Mutating a minibinder against an SmtB repressor homolog

The target is a transcriptional repressor SmtB homolog from Actinomycetes.

Target sequence: MDEVASAIADPVRREILELLRGTRLTAGEIAGHFPISRPAISRHLRVLRDSGLVHYELVGRQRYYRLDTAPFEALTRWLTGFAEAASWKRHLDALDTEVYRTRRERRTADDATAADHTTTQENTA

Starting binder sequence: SEEVKFLREMISFFDREEEIHRGHIRSLENIIEQVKELGGEDRKRLMKKAEKYKKEVEEIVENILEGKASFQRVLKRVLS

The predicted pose of the binder on its target:
């Protein structure tokens, strides 16, 4: 985890991660987005790989780098968007409503059952 | 520095996420208390759902705390 936190503290490495969102790129393609040398990009990619945030696969002789958010389980929701937080609120609101309605329906059924078994005492004011 | 600023912002983000999700746990605990007043299949079904949600949110809080601790350790090293 500390390697992950250290890896994303650098603004260049954060931008590299943004470039890899939902795609894969070679080191050359990544370097084309920055005014820094190819060896400097390679060093950034090594730091990101060592943290587990980036891996590559060989396609022919080319290394294609891809984002891996598994080391970011705490931050996965942050990287994939805010929908996770809103989803939990929605799920809990729905559950709360379901529980409320179920309790009201049970109360109504219990009242009807009690009325069916009641003698004349309920008619007194 | 920009590194310190980023690390502090991440720690603040984790603090807010922790607060939100602990609020969800409290809501689920309240829901569970209401479900205990039910009986039969309704209680069994709703308790299973509420307990499952509570466990899932608790795991999220654990991940938030682990992430926050890591950023705090990195910040400490940068400031030392």
């Amino acid at each position: 985890m500390d390697e992950v936190a250290s890896a994303i503290a650098d603004p260049v490495r954060r931008e590299i991660l943004e470039l890899l969102r939902g795609t894969r790129l070679t080191a050359g393609e990544i370097a084309g987005h920055f005014p820094i040398s190819r060896p400097a990009i390679s060093r950034h990619l090594r730091v990101l790989r060592d943290s587990g945030l980036v891996h590559y696969e060989l396609v022919g002789r080319q290394r294609y780098y891809r984002l891996d958010t598994a080391p970011f389980e705490a931050l996965t929701r942050w990287l994939t968007g805010f929908a996770e937080a809103a989803s939990w609120k929605r799920h809990l609101d729905a559950l709360d409503t379901e529980v409320y309605r179920t309790r009201r329906e049970r109360r109504t059924a219990d009242d009807a059952t009690a009325a069916d078994h009641t003698t004349t005492q309920e008619n007194t004011a | 520095s920009e590194e310190v600023k980023f690390l502090r912002e991440m720690i603040s983000f984790f603090d807010r996420e922790e607060e939100i999700h602990r609020g969800h746990i409290r809501s689920l605990e309240n829901i569970i208390e209401q479900v205990k007043e039910l009986g039969g299949e309704d209680r069994k079904r709703l308790m299973k759902k509420a307990e499952k949600y509570k466990k899932e949110v608790e795991e999220i809080v654990e991940n938030i705390l682990e992430g926050k601790a890591s950023f705090q350790r990195v910040l400490k090293r940068v400031l030392s």

Every structure and outcome here is computed, and nothing has been measured.

Q: What does p.Glu3Pro + p.Ile31Met + p.Gln34Lys do to the starting binder?

A: Computed binding stays about level, so the starting design remains the baseline, the best so far. Pro3 trades an unfavorable charge near target Asp10 for contact with target Ala9, and Met31 adds contact with target Leu92. Lys34, however, replaces a hydrogen bond to target Arg103 with a like charge beside it. Gains and losses may cancel.

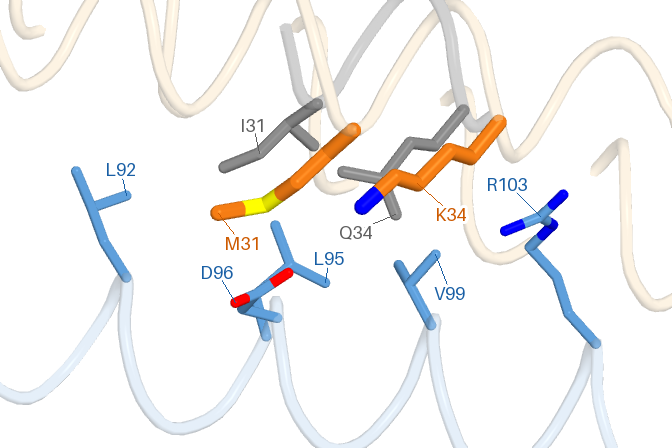
Mutations p.Ile31Met + p.Gln34Lys near target Leu92, Leu95, Asp96 and Arg103, with old side chains gray, new ones orange and target residues blue. Only one of the repeated predictions is pictured each time, with dashes for its possible hydrogen bonds; the text follows the consensus of the predictions, so the two can differ.

Q: How does p.His21Met fare?

A: Predicted binding is essentially unchanged, and the baseline stands. In the binder's first helix, His21 only grazes target Trp88, whereas methionine rests against target Ala85 and Trp88. This added contact brings no clear benefit on its own.

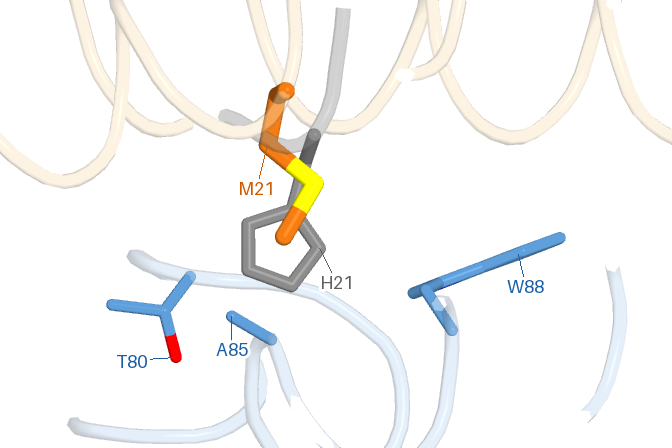
Mutation p.His21Met beside target Ala85 and Trp88.

Q: What follows from p.Phe14His + p.Glu37Ile + p.Gly67Arg?

A: The modelled interface holds steady, and the mutations are not kept. Arg67, in the binder's second helix, reaches target Met1, Leu75 and Trp78, perhaps offsetting the lost salt bridge between binder Glu37 and target Arg103. Neither residue at binder position 14 makes a lasting contact.

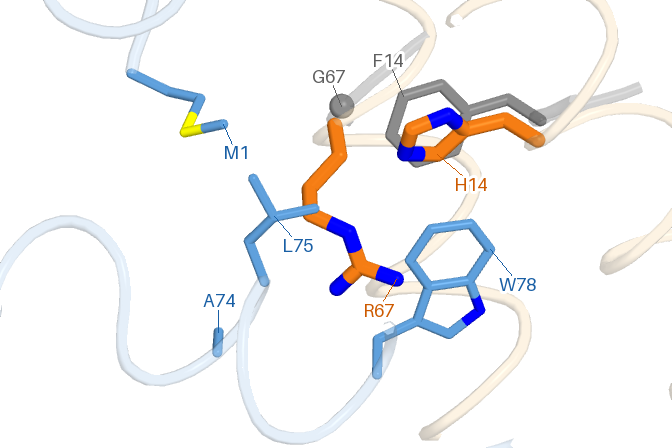
Mutations p.Gly67Arg + p.Phe14His with target Met1, Leu75 and Trp78.

Q: What happens with p.Glu17Tyr + p.His21Met?

A: The pair is predicted to boost binding and enters the baseline. Glu17 has no stable partner, but Tyr17 lies against target Gly81 and Phe82 and hydrogen bonds to their backbone. Met21 again meets target Ala85 and Trp88, and binder His24 gains a hydrogen bond to the backbone of that alanine. Since Met21 alone changes little, position 17 appears to matter, possibly because an uncharged residue suits this nonpolar patch.

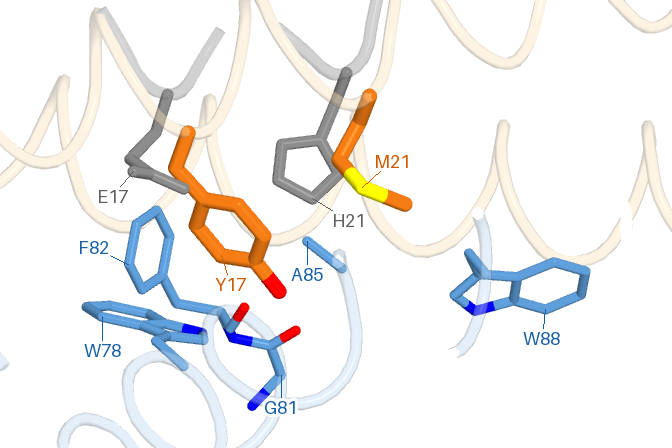
Mutations p.Glu17Tyr + p.His21Met near target Gly81, Phe82, Ala85 and Trp88.

Q: What is the effect of p.His24Asn + p.Gln34Asn + p.Tyr53Asp?

A: Computed binding goes up, and all three join the baseline. On the binder's second helix, Tyr53 leans on target Trp88, His91 and Leu95; the smaller Asp53 still touches the tryptophan and hydrogen bonds to the histidine. Asn34 preserves the hydrogen bond to target Arg103, while Asn24 keeps target Leu92 but lets go of Ala85 and Lys89. The new polar pairing may help, though this trial cannot separate the mutations.

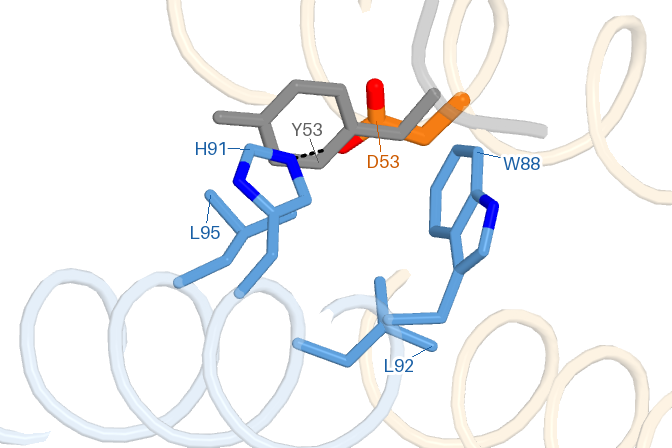
Mutation p.Tyr53Asp among target Trp88, His91 and Leu95.

Q: How does the design respond to p.Met10Thr + p.Met21Gly + p.Arg73Lys?

A: The modelled interface deteriorates sharply, so the baseline stays. Lys73 maintains the salt bridge to target Asp2, but Thr10 loses a faint contact with target Leu75, and Gly21 has no side chain to offer target Trp88. Binder Phe6 and Phe13 also lose target Ile8 and Leu79, respectively. Reduced nonpolar packing along the first helix is a plausible cause.

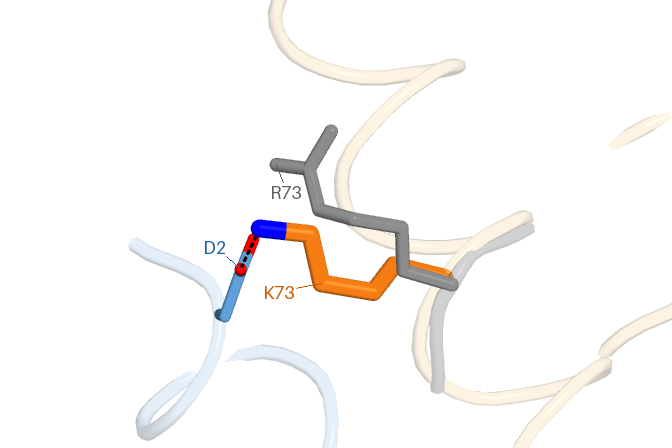
Mutation p.Arg73Lys beside target Asp2.

Q: What comes of p.Phe6Ser + p.Ile31Glu?

A: This pair is predicted to diminish binding greatly and is dropped. In the baseline, Phe6 sits against target Ile8, Ala9 and Arg14, and Ile31 against target Leu95 and Asp96. The mutant cannot be placed reliably, so its contacts are unknown. Removing two hydrophobic side chains and putting an acid near target Asp96 could both be costly.

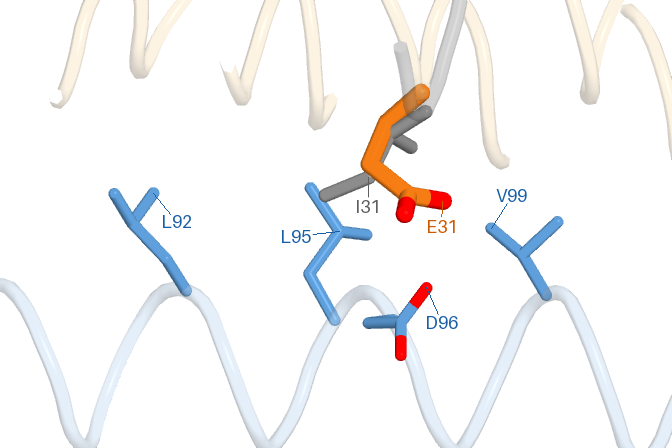
Mutation p.Ile31Glu with target Leu92, Leu95, Asp96 and Val99.

Q: What does p.Glu3Asp do?

A: Computed binding goes down, and Glu3 is retained. Glutamate touches target Ala9 despite the like charge of target Asp10 nearby. Aspartate only skims target Ala9, Asp10 and Pro11, suggesting that it keeps the charge but lacks the reach to pack.

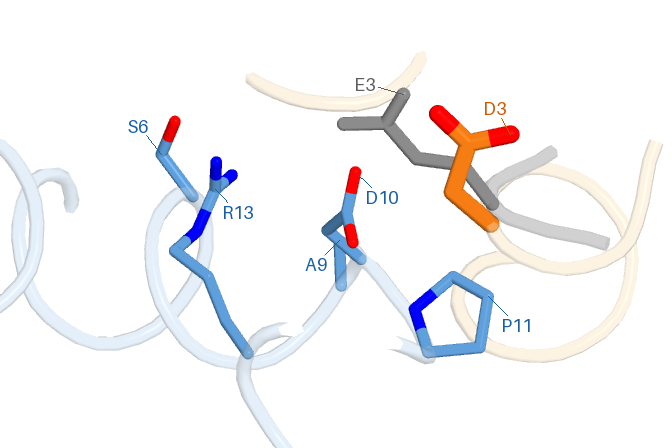
Mutation p.Glu3Asp near target Ala9, Asp10 and Pro11.

Q: How does p.Tyr17Gly fare?

A: Predicted binding hardly moves, and the baseline keeps Tyr17. Its ring covers target Trp78, Gly81 and Phe82, while glycine just brushes the last, and binder Met21 also loses target Trp88. These contacts seem dispensable, so the earlier gain may owe more to removing glutamate than to adding tyrosine.

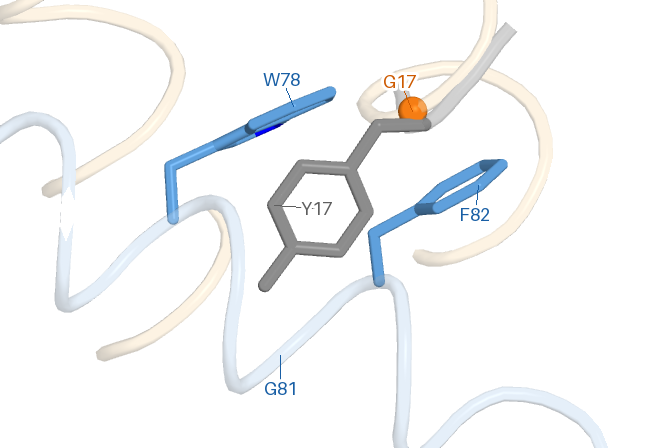
Mutation p.Tyr17Gly beside target Trp78, Gly81 and Phe82.

Q: What happens with p.Phe6Tyr + p.Gly67Phe?

A: The modelled interface deteriorates, and neither mutation is kept. Tyr6 has the same target partners as phenylalanine, and Phe67 settles against target Met1 and Trp78. Elsewhere some packing is gained, but binder Phe13 loses target Leu79 and binder Ser70 loses its hydrogen bond to the backbone of target Asp2. These mixed changes offer no clear explanation.

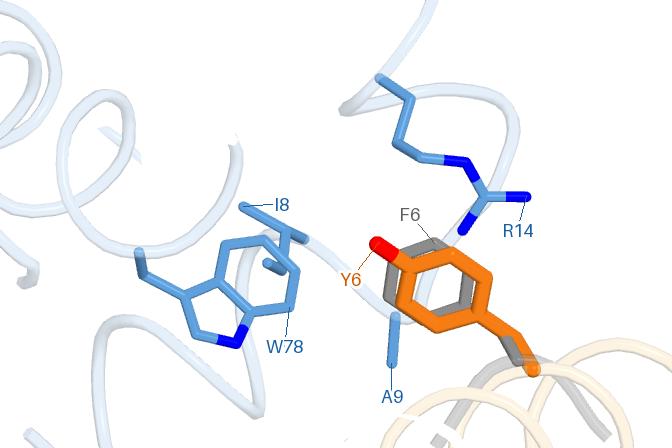
Mutation p.Phe6Tyr among target Ile8, Ala9 and Arg14.

Q: What is the result of p.Val35Trp + p.Arg45Asn?

A: Computed binding goes down steeply, leaving the baseline in place. Trp35 touches target Glu98 as well as Val99, but Asn45 gives up the salt bridge to that glutamate. Binder Asp42 and Leu46 lose target Thr102, and Leu46 also loses target Val99. The bulky ring may push its neighbors away, compounding the lost charge pairing.

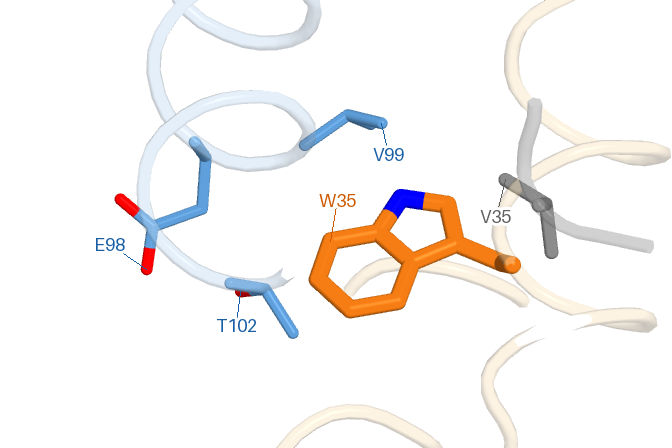
Mutation p.Val35Trp near target Glu98, Val99 and Thr102.

Q: Where does p.Asn34Thr + p.Val57Leu + p.Phe71Gln lead?

A: The combination is predicted to diminish binding and is set aside. Thr34 touches target Val99 instead of hydrogen bonding to Arg103, and polar Gln71 abandons target Met1 and Ala5. Leu57 stays on target Trp88, as valine does. Either loss could matter, as could contacts shed by binder Phe6, Leu7 and Phe13.

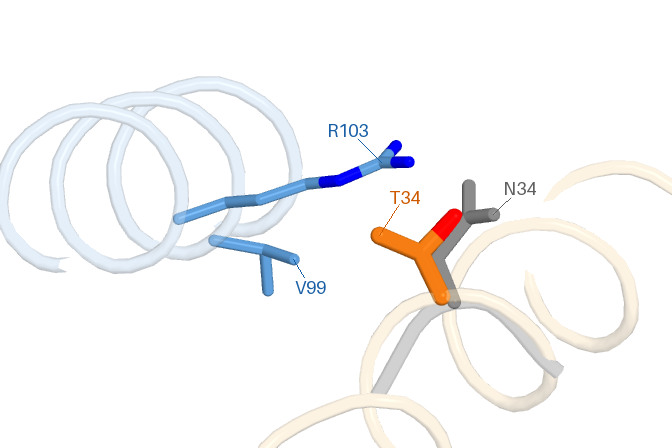
Mutation p.Asn34Thr with target Val99 and Arg103, the old binder overlaid on the new pose.

Q: What follows from p.Leu38Gln + p.Ser70His?

A: Computed binding goes down, so the baseline is unchanged. In the binder's loop, Gln38 gains a hydrogen bond to the backbone of target Val99, but both it and binder Leu46 lose target Thr102. His70 keeps a hydrogen bond to target Asp2 and reaches target Trp78. The additions may not repay the lost packing around the loop.

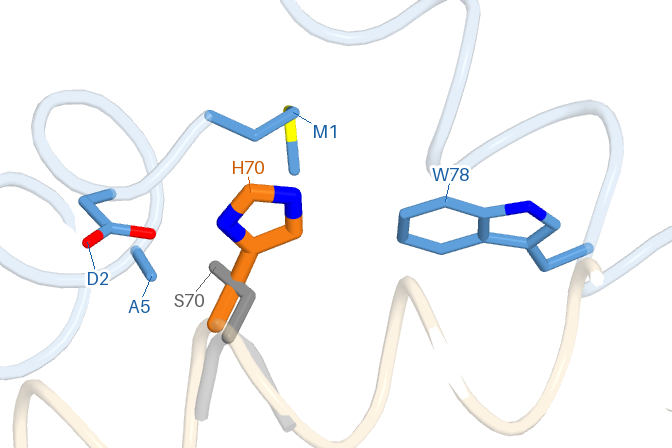
Mutation p.Ser70His among target Met1, Asp2 and Trp78.

Q: How does the design respond to p.Ile31Tyr + p.Arg45His + p.Val74Arg?

A: The modelled interface deteriorates severely, and the set is discarded. In the baseline, Ile31 meets target Leu95 and Asp96, Arg45 pairs with target Glu98, and Val74 touches target Asp2 and Ser6. No dependable arrangement emerges for the mutant, so crowding and a broken salt bridge are only possible explanations.

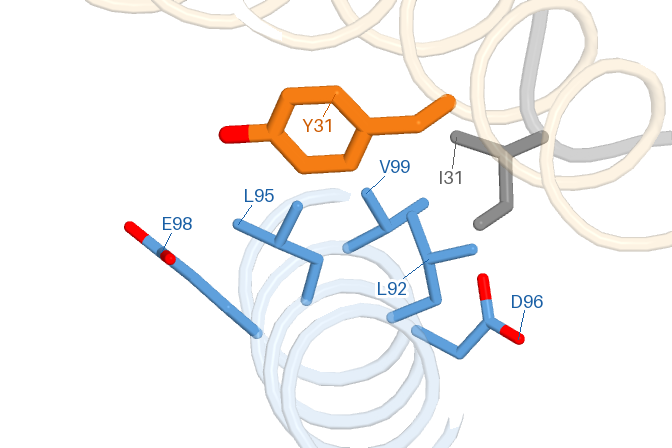
Mutation p.Ile31Tyr near target Leu92, Leu95, Asp96 and Val99.

Q: What does p.Glu3Trp do?

A: It is predicted to diminish binding, and Glu3 stays. Tryptophan leaves target Ala9 for Ile8, Arg14, Leu17 and Glu18, hydrogen bonding to the last. The binder shifts, and its Phe6 exchanges target Ala9 and Arg14 for Phe72. The large ring seems to win its contacts at the expense of the existing fit.

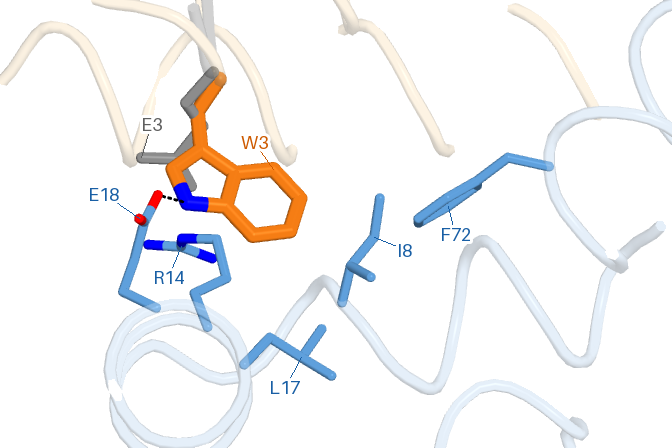
Mutation p.Glu3Trp with target Ile8, Arg14, Leu17 and Glu18, the old binder overlaid on the new pose.

Q: What is the effect of p.Tyr17Arg?

A: Computed binding goes down, and the baseline keeps tyrosine. Arginine holds on to target Phe82 but not Trp78 or Gly81. Since glycine is tolerated here, lost contact alone is an unlikely cause; a charge beside this nonpolar patch fits the trials better.

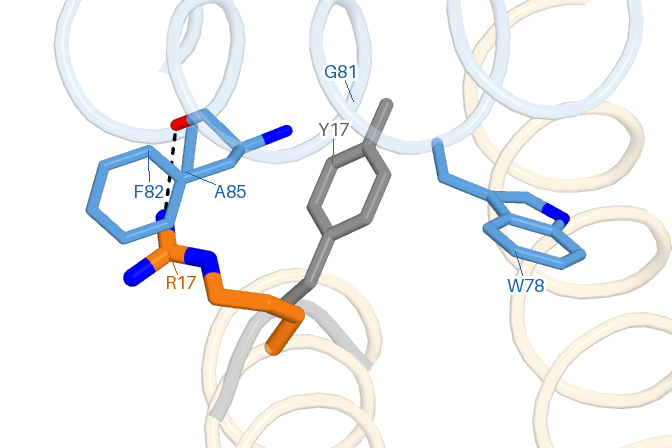
Mutation p.Tyr17Arg beside target Trp78, Gly81 and Phe82.

Q: What comes of p.Leu38Met + p.Phe71Leu?

A: Together they are predicted to diminish binding greatly, and neither is carried forward. Met38 retains leucine's contacts with target Thr102 and Arg103. The visible loss is at binder position 71, where leucine leaves target Met1 and scarcely reaches Ala5.

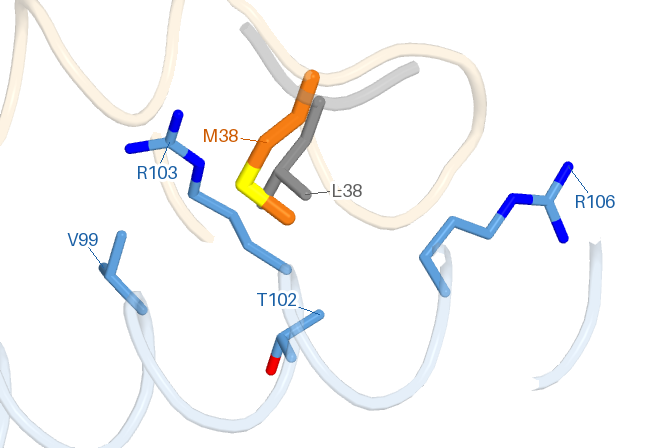
Mutation p.Leu38Met near target Thr102 and Arg103.

Q: How does p.Phe71Leu fare alone?

A: The modelled interface deteriorates, so Phe71 remains. The same contacts with target Met1 and Ala5 fade, suggesting that this site needs the ring's reach as well as its hydrophobicity. The drop is smaller than in the previous trial, which hints that Met38 adds a cost its contacts do not reveal.

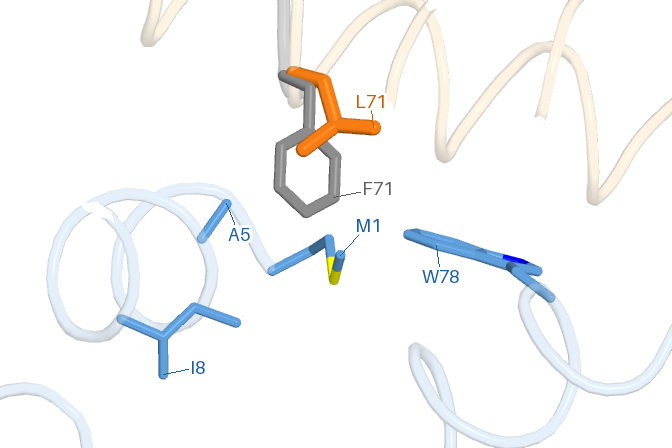
Mutation p.Phe71Leu with target Met1, Ala5 and Ile8.

Q: What happens with p.Met10Phe?

A: Computed binding goes up substantially, and this becomes the baseline. On the binder's first helix, Met10 only brushes target Leu75, whereas phenylalanine packs against it. Binder Ser70 also swaps its hydrogen bond to the backbone of target Asp2 for packing on that residue. A broad, rigid ring probably fills the nonpolar space by the target leucine better than flexible methionine.

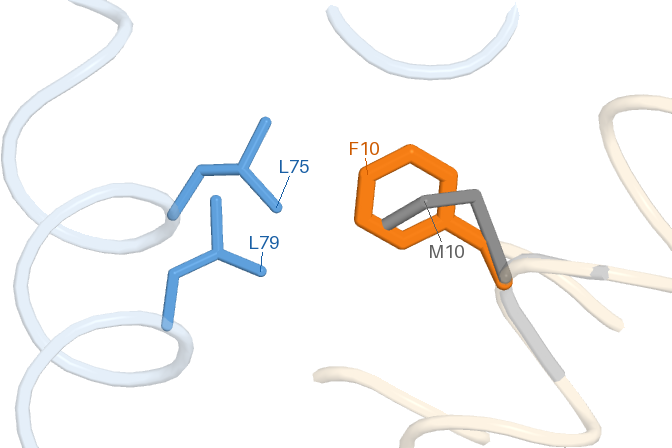
Mutation p.Met10Phe beside target Leu75 and Leu79.

The best design overall carries p.Met10Phe + p.Glu17Tyr + p.His21Met + p.His24Asn + p.Gln34Asn + p.Tyr53Asp. Its interface is modelled with confidence, and its predicted binding is far above that of the starting binder.

Final binder sequence: SEEVKFLREFISFFDRYEEIMRGNIRSLENIIENVKELGGEDRKRLMKKAEKDKKEVEEIVENILEGKASFQRVLKRVLS

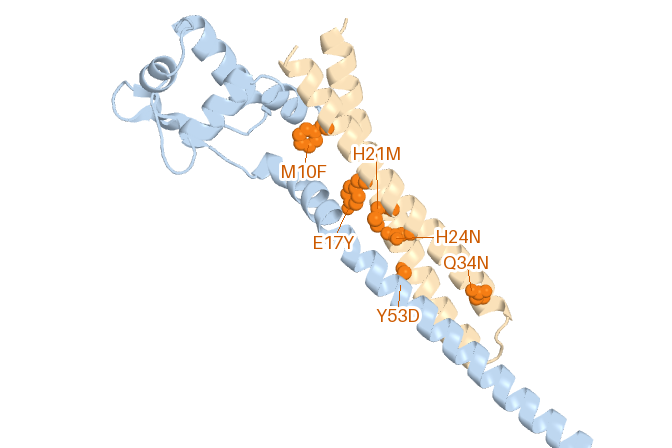
The whole final complex, with the target pale blue, the binder pale orange and side chains that differ from the start as orange spheres.

For this target, the predictions favor phenylalanine at binder position 10, against target Leu75, and at 71, against target Met1, Ala5 and Leu75. Single mutations support both choices. They also favor an uncharged residue at binder position 17, near target Phe82, and glutamate over aspartate or tryptophan at position 3.

Evidence from combined mutations is less specific. It favors keeping binder Phe6 on target Ile8, Ala9 and Arg14, and the aliphatic binder residues Ile31, Val35 and Leu38 along target Leu95, Val99 and Thr102. Around this packing, the favored design pairs binder Asn34 with target Arg103, binder Arg45 with target Glu98, and binder Asp53 with target His91.

The predictions generally disfavor designs that make these hydrophobic positions polar, or that put much bulkier side chains at binder positions 3, 31, 35 or 74. Extra contacts alone are a poor guide, so check whether a new side chain leaves its neighbors' contacts intact.